# Fitting a nanobody to a bacterial FeoA-like protein

The surface covered by this nanobody was a patch of beta strands and adjoining loops, with exposed hydrophobic side chains, accessible backbone and arginines. It belonged to a bacterial ferrous iron transporter FeoA-like domain-containing protein.

Target sequence: MSNKVLSSLNVGQLAVISQINASNQKKIKLLGLGINTGASISILRNRSGDMVIAMGNARISLGKTLATLIEVKEL

Starting nanobody (VHH): EVQLVESGGGVVQPGGSLRLSCAASGFDFSLQILYWYRQAAGIERELIASITDFGETYYVDSVKGRFTISRDNSENTMYLQMNSLRAEDTGLYYCTAVGWIRTGSGHYGLKKYWGQGTLVTVSS

The predicted pose of the binder on its target:
Amino acid sequence: MSNKVLSSLNVGQLAVISQINASNQKKIKLLGLGINTGASISILRNRSGDMVIAMGNARISLGKTLATLIEVKEL
Amino acid sequence: EVQLVESGGGVVQPGGSLRLSCAASGFDFSLQILYWYRQAAGIERELIASITDFGETYYVDSVKGRFTISRDNSENTMYLQMNSLRAEDTGLYYCTAVGWIRTGSGHYGLKKYWGQGTLVTVSS
Repeated sequence: MSNKVLSSLNVGQLAVISQINASNQKKIKLLGLGINTGASISILRNRSGDMVIAMGNARISLGKTLATLIEVKEL
Repeated sequence: EVQLVESGGGVVQPGGSLRLSCAASGFDFSLQILYWYRQAAGIERELIASITDFGETYYVDSVKGRFTISRDNSENTMYLQMNSLRAEDTGLYYCTAVGWIRTGSGHYGLKKYWGQGTLVTVSS
């Protein structure tokens, strides 16, 4: 079973965050944005890894540095 | 209650064009990601295009350059303009929307809503 990197997903794709491969400092940043394992997301924009994702009504901008550290399972 | 109703399907010659519509109700249309799927006989439904509430679009390679997805939030309607139609485009076309469902503890789950489909036949 392989996960995909968040930054590889296309607009409209649905996924669940499965793992965050980041330093504790970056994990704290992501948690402050509401990004944690088990969260369901959809992809609203992807510009070469610079992304906007949806979590419920929230719209979250992620730079490619952070987006490449997040693994997801496609839904 | 969420409802999605497709229309605009029909029979068309190869190289022809059709415009499909998806009329939606029962949810805040302007906030939703919207999708077109198609299903050929004996094959599972496949995603062919999507459009976000920002207007960002995605197309699978087999339709890219020929199909255009769009939305009109004032009419609660999504469209699929299909040009240069081929026999392999024949199938039942569905519109889909995704809703967010609370699962507890501040998390959201996802639910897909489907229309009944509209038939497109490209006869050679």

All structures and effects on binding here were computed, so they are plausible guesses rather than measurements. Residues are numbered sequentially along each chain, not by an antibody scheme. Each candidate was built from and compared with the best design so far, called the parent sequence. Mutations always refer to the binder, whose binding loops are CDR1, CDR2 and CDR3.

## 1. Ser50Gly, Phe54Tyr and Tyr58Leu

This candidate combined Ser50Gly, Phe54Tyr and Tyr58Leu in CDR2, and the predicted verdict was destabilizing for binding. In the parent sequence, Ser50 hydrogen-bonded to the backbone of target Val11, Phe54 lay against target Leu44 and Val52, and Tyr58 covered target Asn10 and Val11.

The candidate could not be placed reliably on the target and was dropped. Glycine lacks serine's hydroxyl, tyrosine adds polarity to a greasy contact, and leucine has no flat ring, so any of the mutations could have contributed.

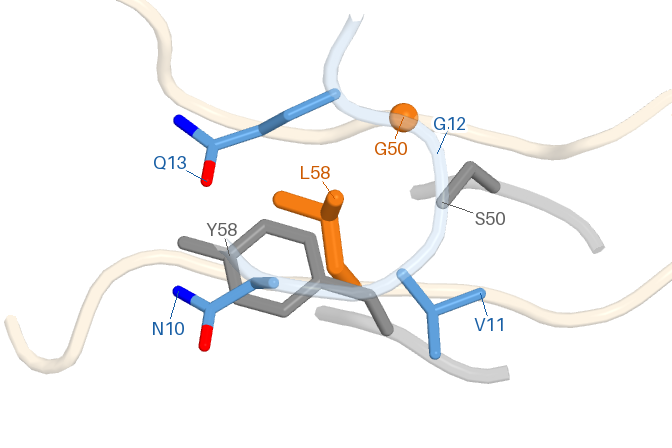
Tyr58Leu and Ser50Gly beside target Asn10, Val11 and Gly12, with old side chains in gray, new ones in orange and target residues in blue. Each close-up shows one of several predicted models, with close polar atoms joined by dashes; the discussion ignores those that don't recur across predictions.

## 2. Asp53Tyr, Tyr58Ser and Tyr108Ser

Think of Asp53Tyr, Tyr58Ser and Tyr108Ser together as a predicted downgrade to binding. Binder Asp53 had formed a salt bridge with target Arg59, while Tyr108 in CDR3 had rested on target Gly56 and used its backbone to hydrogen-bond to target Ser40.

No dependable complex emerged. Losing the negative charge, or the rings at binder positions 58 and 108, may have been costly. The parent sequence stayed.

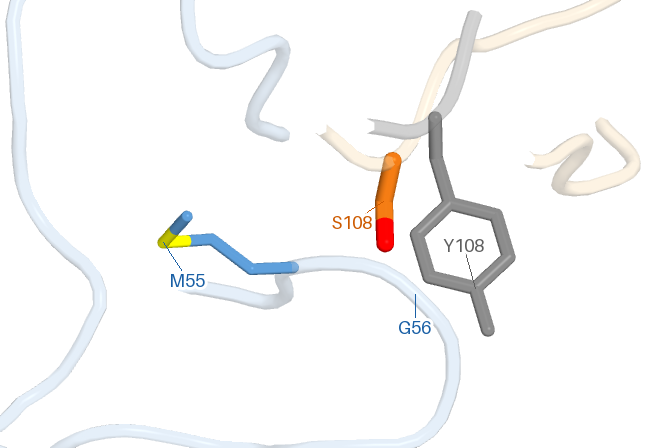
Tyr108Ser beside target Met55 and Gly56.

## 3. Leu31Gly, Thr52Asn and Leu110Tyr

Leu31Gly, Thr52Asn and Leu110Tyr probably impaired binding, according to the prediction. Beforehand, the backbone of Leu31 in CDR1 had bonded to target Arg59, Thr52 in CDR2 had touched target Leu44, and Leu110 in CDR3 had met target Leu14 and Ser40.

Glycine could have loosened CDR1, and the other mutations made packing positions more polar. The modelled arrangement was too uncertain to check either idea, and nothing was kept.

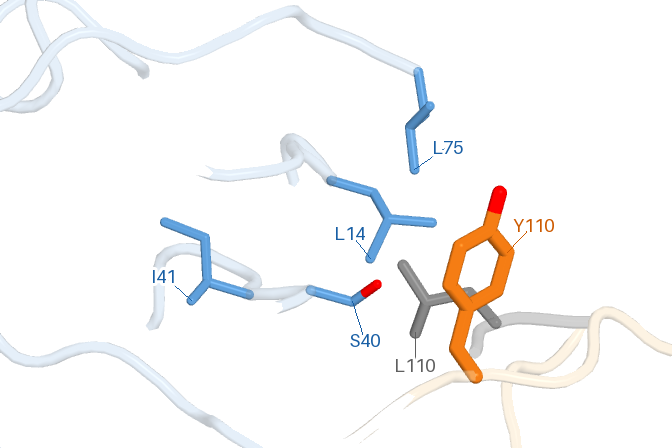
Leu110Tyr near target Leu14, Ser40, Ile41 and Leu75.

## 4. Ile33Leu

The change here was Ile33Leu in CDR1, and the computed verdict was neutral for binding. Binder Ile33 had leaned on target Leu44. Leucine offers the same hydrophobic bulk with different branching, which may explain the tie, although its own contacts could not be established. The starting design remained the parent sequence.

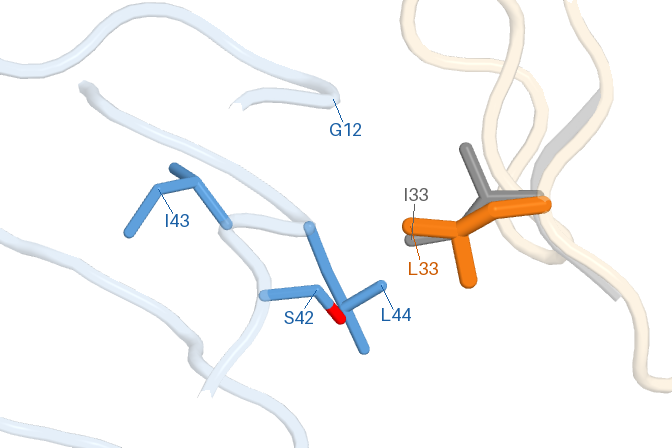
Ile33Leu among target Gly12, Ser42, Ile43 and Leu44.

## 5. Glu56Asp, Ser105Gly and Leu110Phe

Glu56Asp, Ser105Gly and Leu110Phe amounted to a large upgrade to predicted binding. Binder Phe110 kept leucine's contacts with target Leu14 and Ser40 and also reached target Ile41 and Leu75, suggesting that the ring filled this mostly hydrophobic patch more fully.

In CDR2, Glu56 had formed salt bridges with target Arg45 and Arg47. The shorter Asp56 gave up the latter, but paired with and lay against the former while still touching target Val11. Position 105 in CDR3 had no persistent contact before or after.

Elsewhere, binder Thr52 gained a hydrogen bond to the backbone of target Leu44, binder Ile33 reached target Gly12, and binder Phe54 reached target Arg45. Binder Tyr58 and Tyr108 lost touch with target Val11 and Gly56, respectively. No single mutation could be credited, and all three entered the new parent sequence.

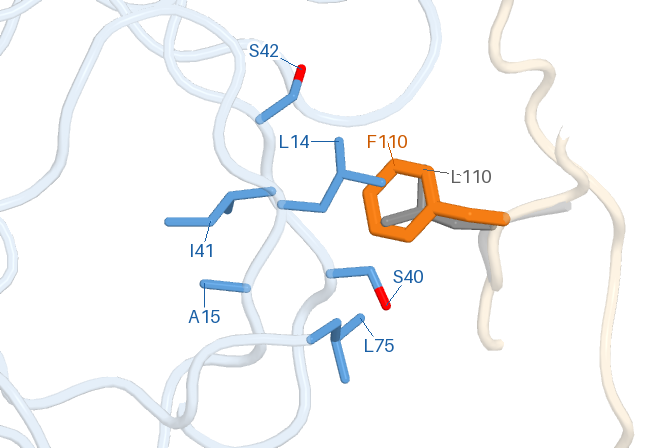
Leu110Phe among target Leu14, Ser40, Ile41 and Leu75.

## 6. Ser50Gln, Tyr58Leu and Phe110Met

In the model, Ser50Gln, Tyr58Leu and Phe110Met probably impaired binding, and by a wide margin. Glutamine may have been too long to reproduce serine's bond to the backbone of target Val11. The other mutations removed rings that had rested on target Asn10 and the patch around target Leu14. With no trustworthy bound structure, these remained guesses, and the candidate was discarded.

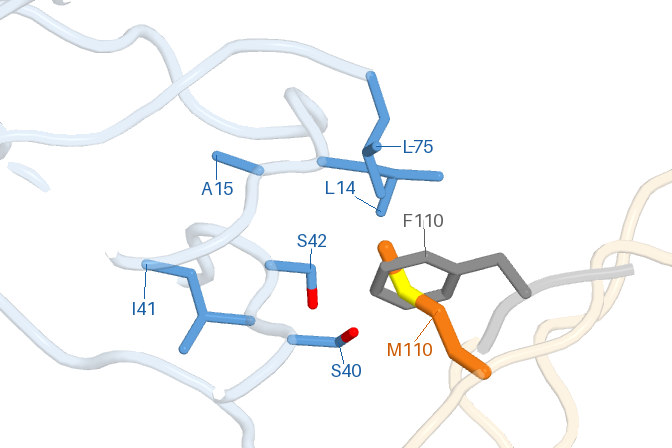
Phe110Met among target Leu14, Ser40, Ile41 and Leu75.

## 7. Phe54Ile

This candidate carried only Phe54Ile in CDR2, and the predicted verdict was stabilizing for binding. Isoleucine touched the same target residues as phenylalanine: Leu44, Arg45 and Val52. Meanwhile, binder Tyr58 regained target Val11, and binder Tyr108 regained target Gly56.

The site apparently did not require a ring, and a compact, branched hydrophobic side chain may have let the loops settle more closely. Ile54 joined the parent sequence.

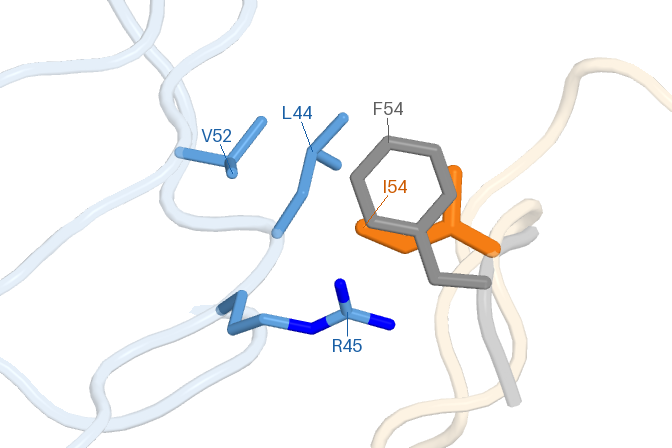
Phe54Ile against target Leu44, Arg45 and Val52.

## 8. Tyr58Arg

Think of Tyr58Arg as a downgrade to modelled binding. The arginine still lay along target Asn10 and Val11, but binder Ser50 lost its hydrogen bond to that valine's backbone. A backbone bond from binder Leu31 to target Arg59 reappeared without making up the difference.

A flexible, charged chain may have supported this target loop less well than a flat ring. Tyr58 was retained.

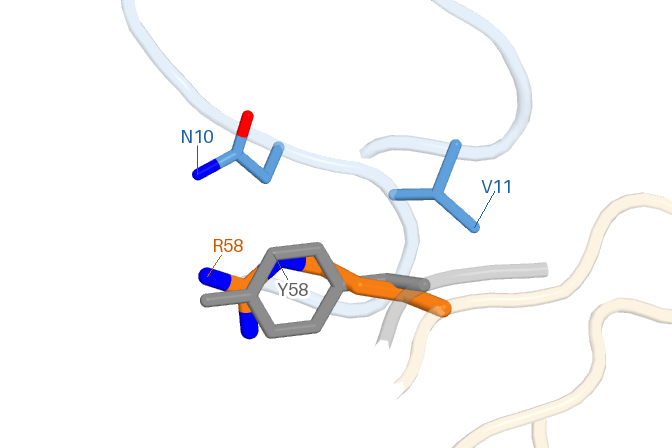
Tyr58Arg beside target Asn10 and Val11.

## 9. Trp100Phe

Trp100Phe probably made no difference to predicted binding. The CDR3 tryptophan had spread across target Ser40, Ile41, Ala54, Met55 and Gly56, hydrogen-bonding to that glycine's backbone. Phenylalanine, which lacks the ring NH, kept only the packing against target Gly56. The contacts did not explain why this loss cost so little, and the parent sequence was unchanged.

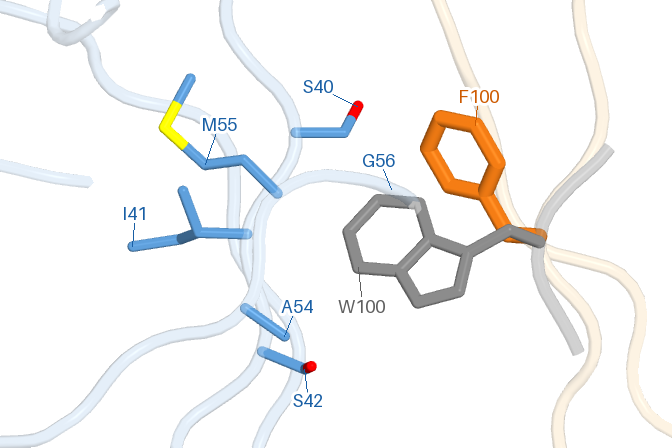
Trp100Phe near target Ser40, Ile41, Ala54, Met55 and Gly56.

## 10. Asp53Ser, Tyr58Arg and Lys112Gly

For Asp53Ser, Tyr58Arg and Lys112Gly, the computed verdict was strongly destabilizing for binding. Serine removed the charge that had paired with target Arg59, and Tyr58Arg had already been unfavorable alone. Lys112 in CDR3 had only grazed target Leu14, though glycine there could have loosened the loop.

The candidate's position on the target was unresolved, leaving each mutation's share unclear. None was carried forward.

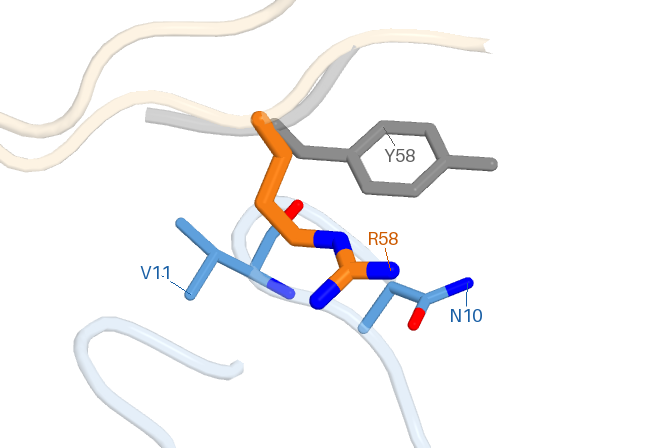
Tyr58Arg beside target Asn10 and Val11, with the candidate laid onto the pose of the parent sequence.

## 11. Gly99Glu and Trp100Phe

Gly99Glu with Trp100Phe counted as an upgrade to predicted binding. This time binder Phe100 covered target Ser40, Ile41, Ala54, Met55 and Gly56, as tryptophan had, though without the hydrogen bond. The backbone of binder Leu31 engaged target Arg59, while binder Phe110 lost a contact with target Ser42.

Because Trp100Phe alone had been neutral in the same parent sequence, the comparison pointed to Gly99Glu, at least alongside phenylalanine. Neither residue at binder position 99 touched the target consistently, so replacing the flexible glycine may have shaped CDR3 and helped seat the neighboring ring. Both mutations were kept.

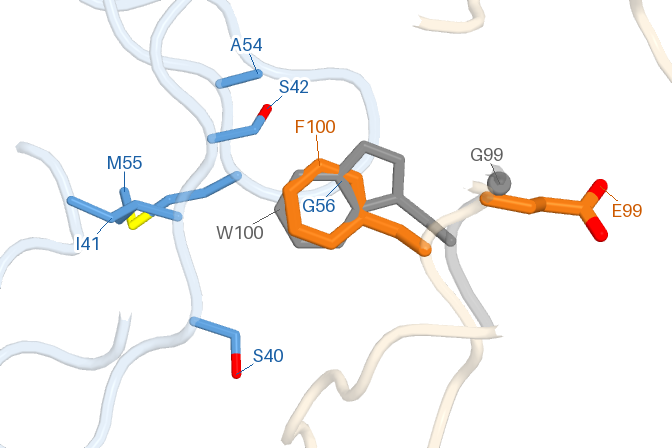
Trp100Phe and Gly99Glu with target Ser40, Ile41, Ala54, Met55 and Gly56.

## 12. Leu31Thr

Leu31Thr probably left binding unchanged, by the model's estimate. Threonine made the same hydrogen bond to target Arg59 as leucine. That bond came from the binder's backbone, which would explain why this side-chain swap mattered little. The parent sequence kept Leu31.

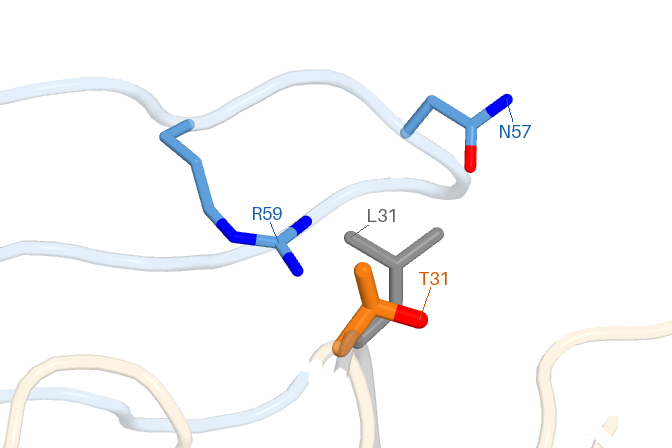
Leu31Thr near target Asn57 and Arg59.

## 13. Thr52Val

The mutation was Thr52Val in CDR2, and the predicted verdict was destabilizing for binding. Valine resembles threonine in shape but has a methyl in place of the hydroxyl. It still touched target Leu44 and also reached target Val11, yet the hydrogen bond to the leucine's backbone disappeared.

Binder Leu31 and Ile33 also lost their respective contacts with target Arg59 and Gly12. The hydroxyl seemed to be worth more than extra hydrophobic contact, and Thr52 stayed.

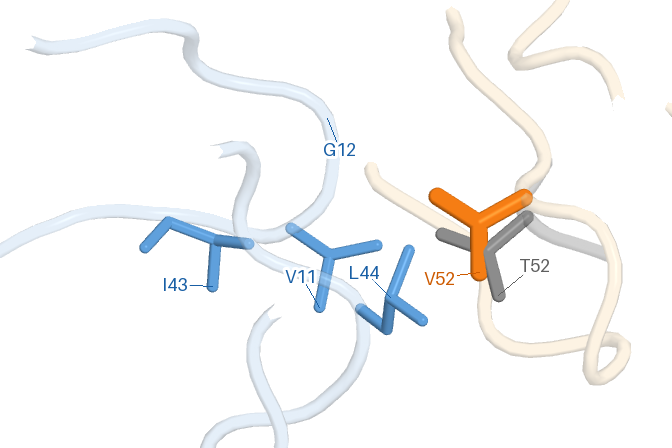
Thr52Val among target Val11, Gly12, Ile43 and Leu44.

## 14. Thr103Val and Tyr108Trp

Think of Thr103Val and Tyr108Trp in CDR3 as neutral for expected binding. Binder position 103 made no lasting contact with either side chain. Binder Trp108 preserved tyrosine's backbone bond to target Ser40 and its contact with target Gly56, so the larger ring found no new partner. Neither mutation was adopted.

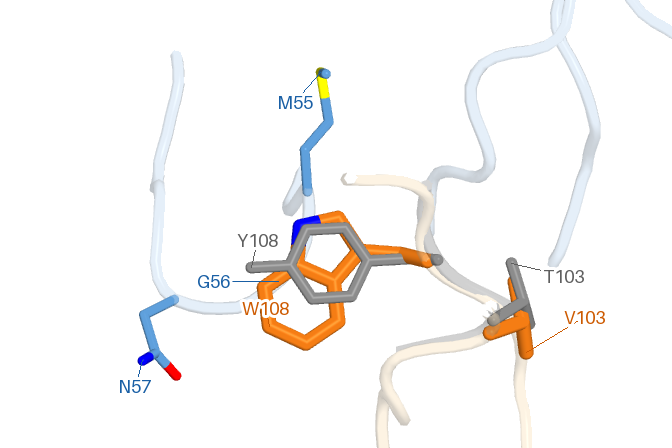
Tyr108Trp and Thr103Val with target Met55, Gly56 and Asn57.

## 15. Val98Ala and Tyr108Trp

Val98Ala with Tyr108Trp probably had no net effect on computed binding. In CDR3, the smaller Ala98 still reached target Leu14, and Trp108 again matched tyrosine's contacts. Binder Phe110 picked up target Ser42, while binder Leu31 lost its bond to target Arg59. These shifts may have been minor or offsetting, and the parent sequence stood.

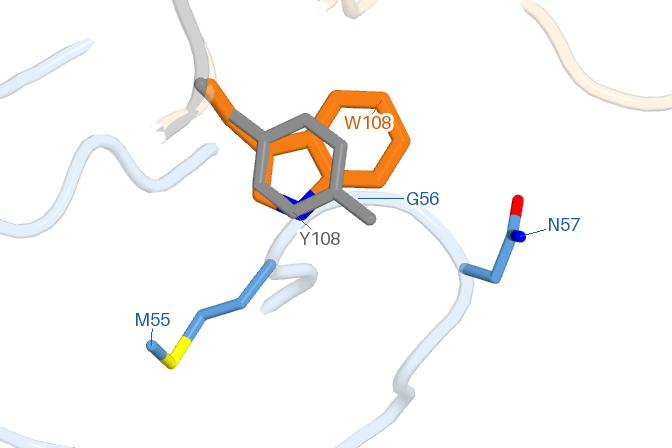
Tyr108Trp beside target Met55, Gly56 and Asn57.

## 16. Leu31Thr and Tyr108Trp

This candidate paired Leu31Thr with Tyr108Trp, and the modelled verdict was neutral for binding. Binder Thr31 still bonded to target Arg59, and binder Trp108 still bonded to target Ser40 while resting on target Gly56. These hydrogen bonds used the binder's main chain, which fitted the tolerance already seen for both swaps. The mutations were left out.

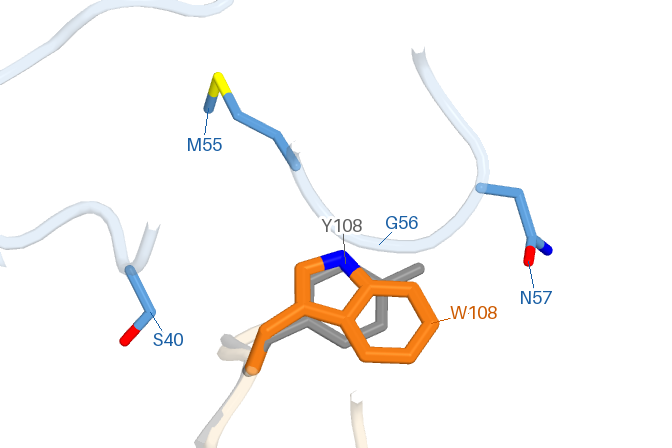
Tyr108Trp with target Ser40, Met55, Gly56 and Asn57.

## What this target wants from a binder

The best design overall was candidate 11, which carried Phe54Ile, Glu56Asp, Gly99Glu, Trp100Phe, Ser105Gly and Leu110Phe. It was predicted to bind far better than the starting nanobody, and its interface was modelled with confidence.

Final sequence: EVQLVESGGGVVQPGGSLRLSCAASGFDFSLQILYWYRQAAGIERELIASITDIGDTYYVDSVKGRFTISRDNSENTMYLQMNSLRAEDTGLYYCTAVEFIRTGGGHYGFKKYWGQGTLVTVSS

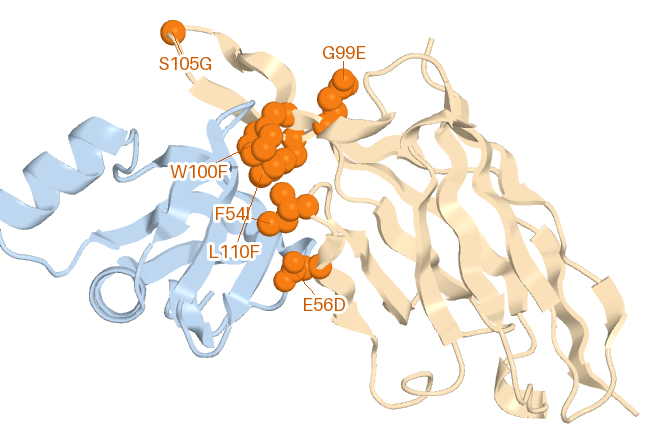
The whole final complex, with the target in pale blue, the binder in pale orange and side chains that differ from the start as orange spheres.

The predictions favored hydrophobic side chains fitted to the target's strands. Binder Ile33 and Ile54 lay on target Leu44, with isoleucine preferred to phenylalanine at binder position 54. Binder Phe110, which arrived with other mutations, covered target Leu14, Ile41 and Leu75. Binder Phe100 lay across target Ile41, Ala54 and Met55, and came out ahead of the tryptophan design only when accompanied by binder Glu99.

Around this packing, the favored design placed hydroxyls against the target's backbone: binder Tyr35, Ser50 and Thr52 bonded to target Gly12, Val11 and Leu44, respectively. The binder's acidic Asp53 and Asp56 paired with target Arg59 and Arg45, and its Tyr58 ring covered target Asn10 and Val11. Binder positions 31 and 108, which bonded through their own backbone, tolerated threonine and tryptophan, respectively.

The predictions argued most directly against trading binder Thr52 for valine or Tyr58 for arginine. Every candidate that replaced binder Ser50 or Asp53 also fared worse, although always with other mutations present, so the case for preserving those residues was less certain.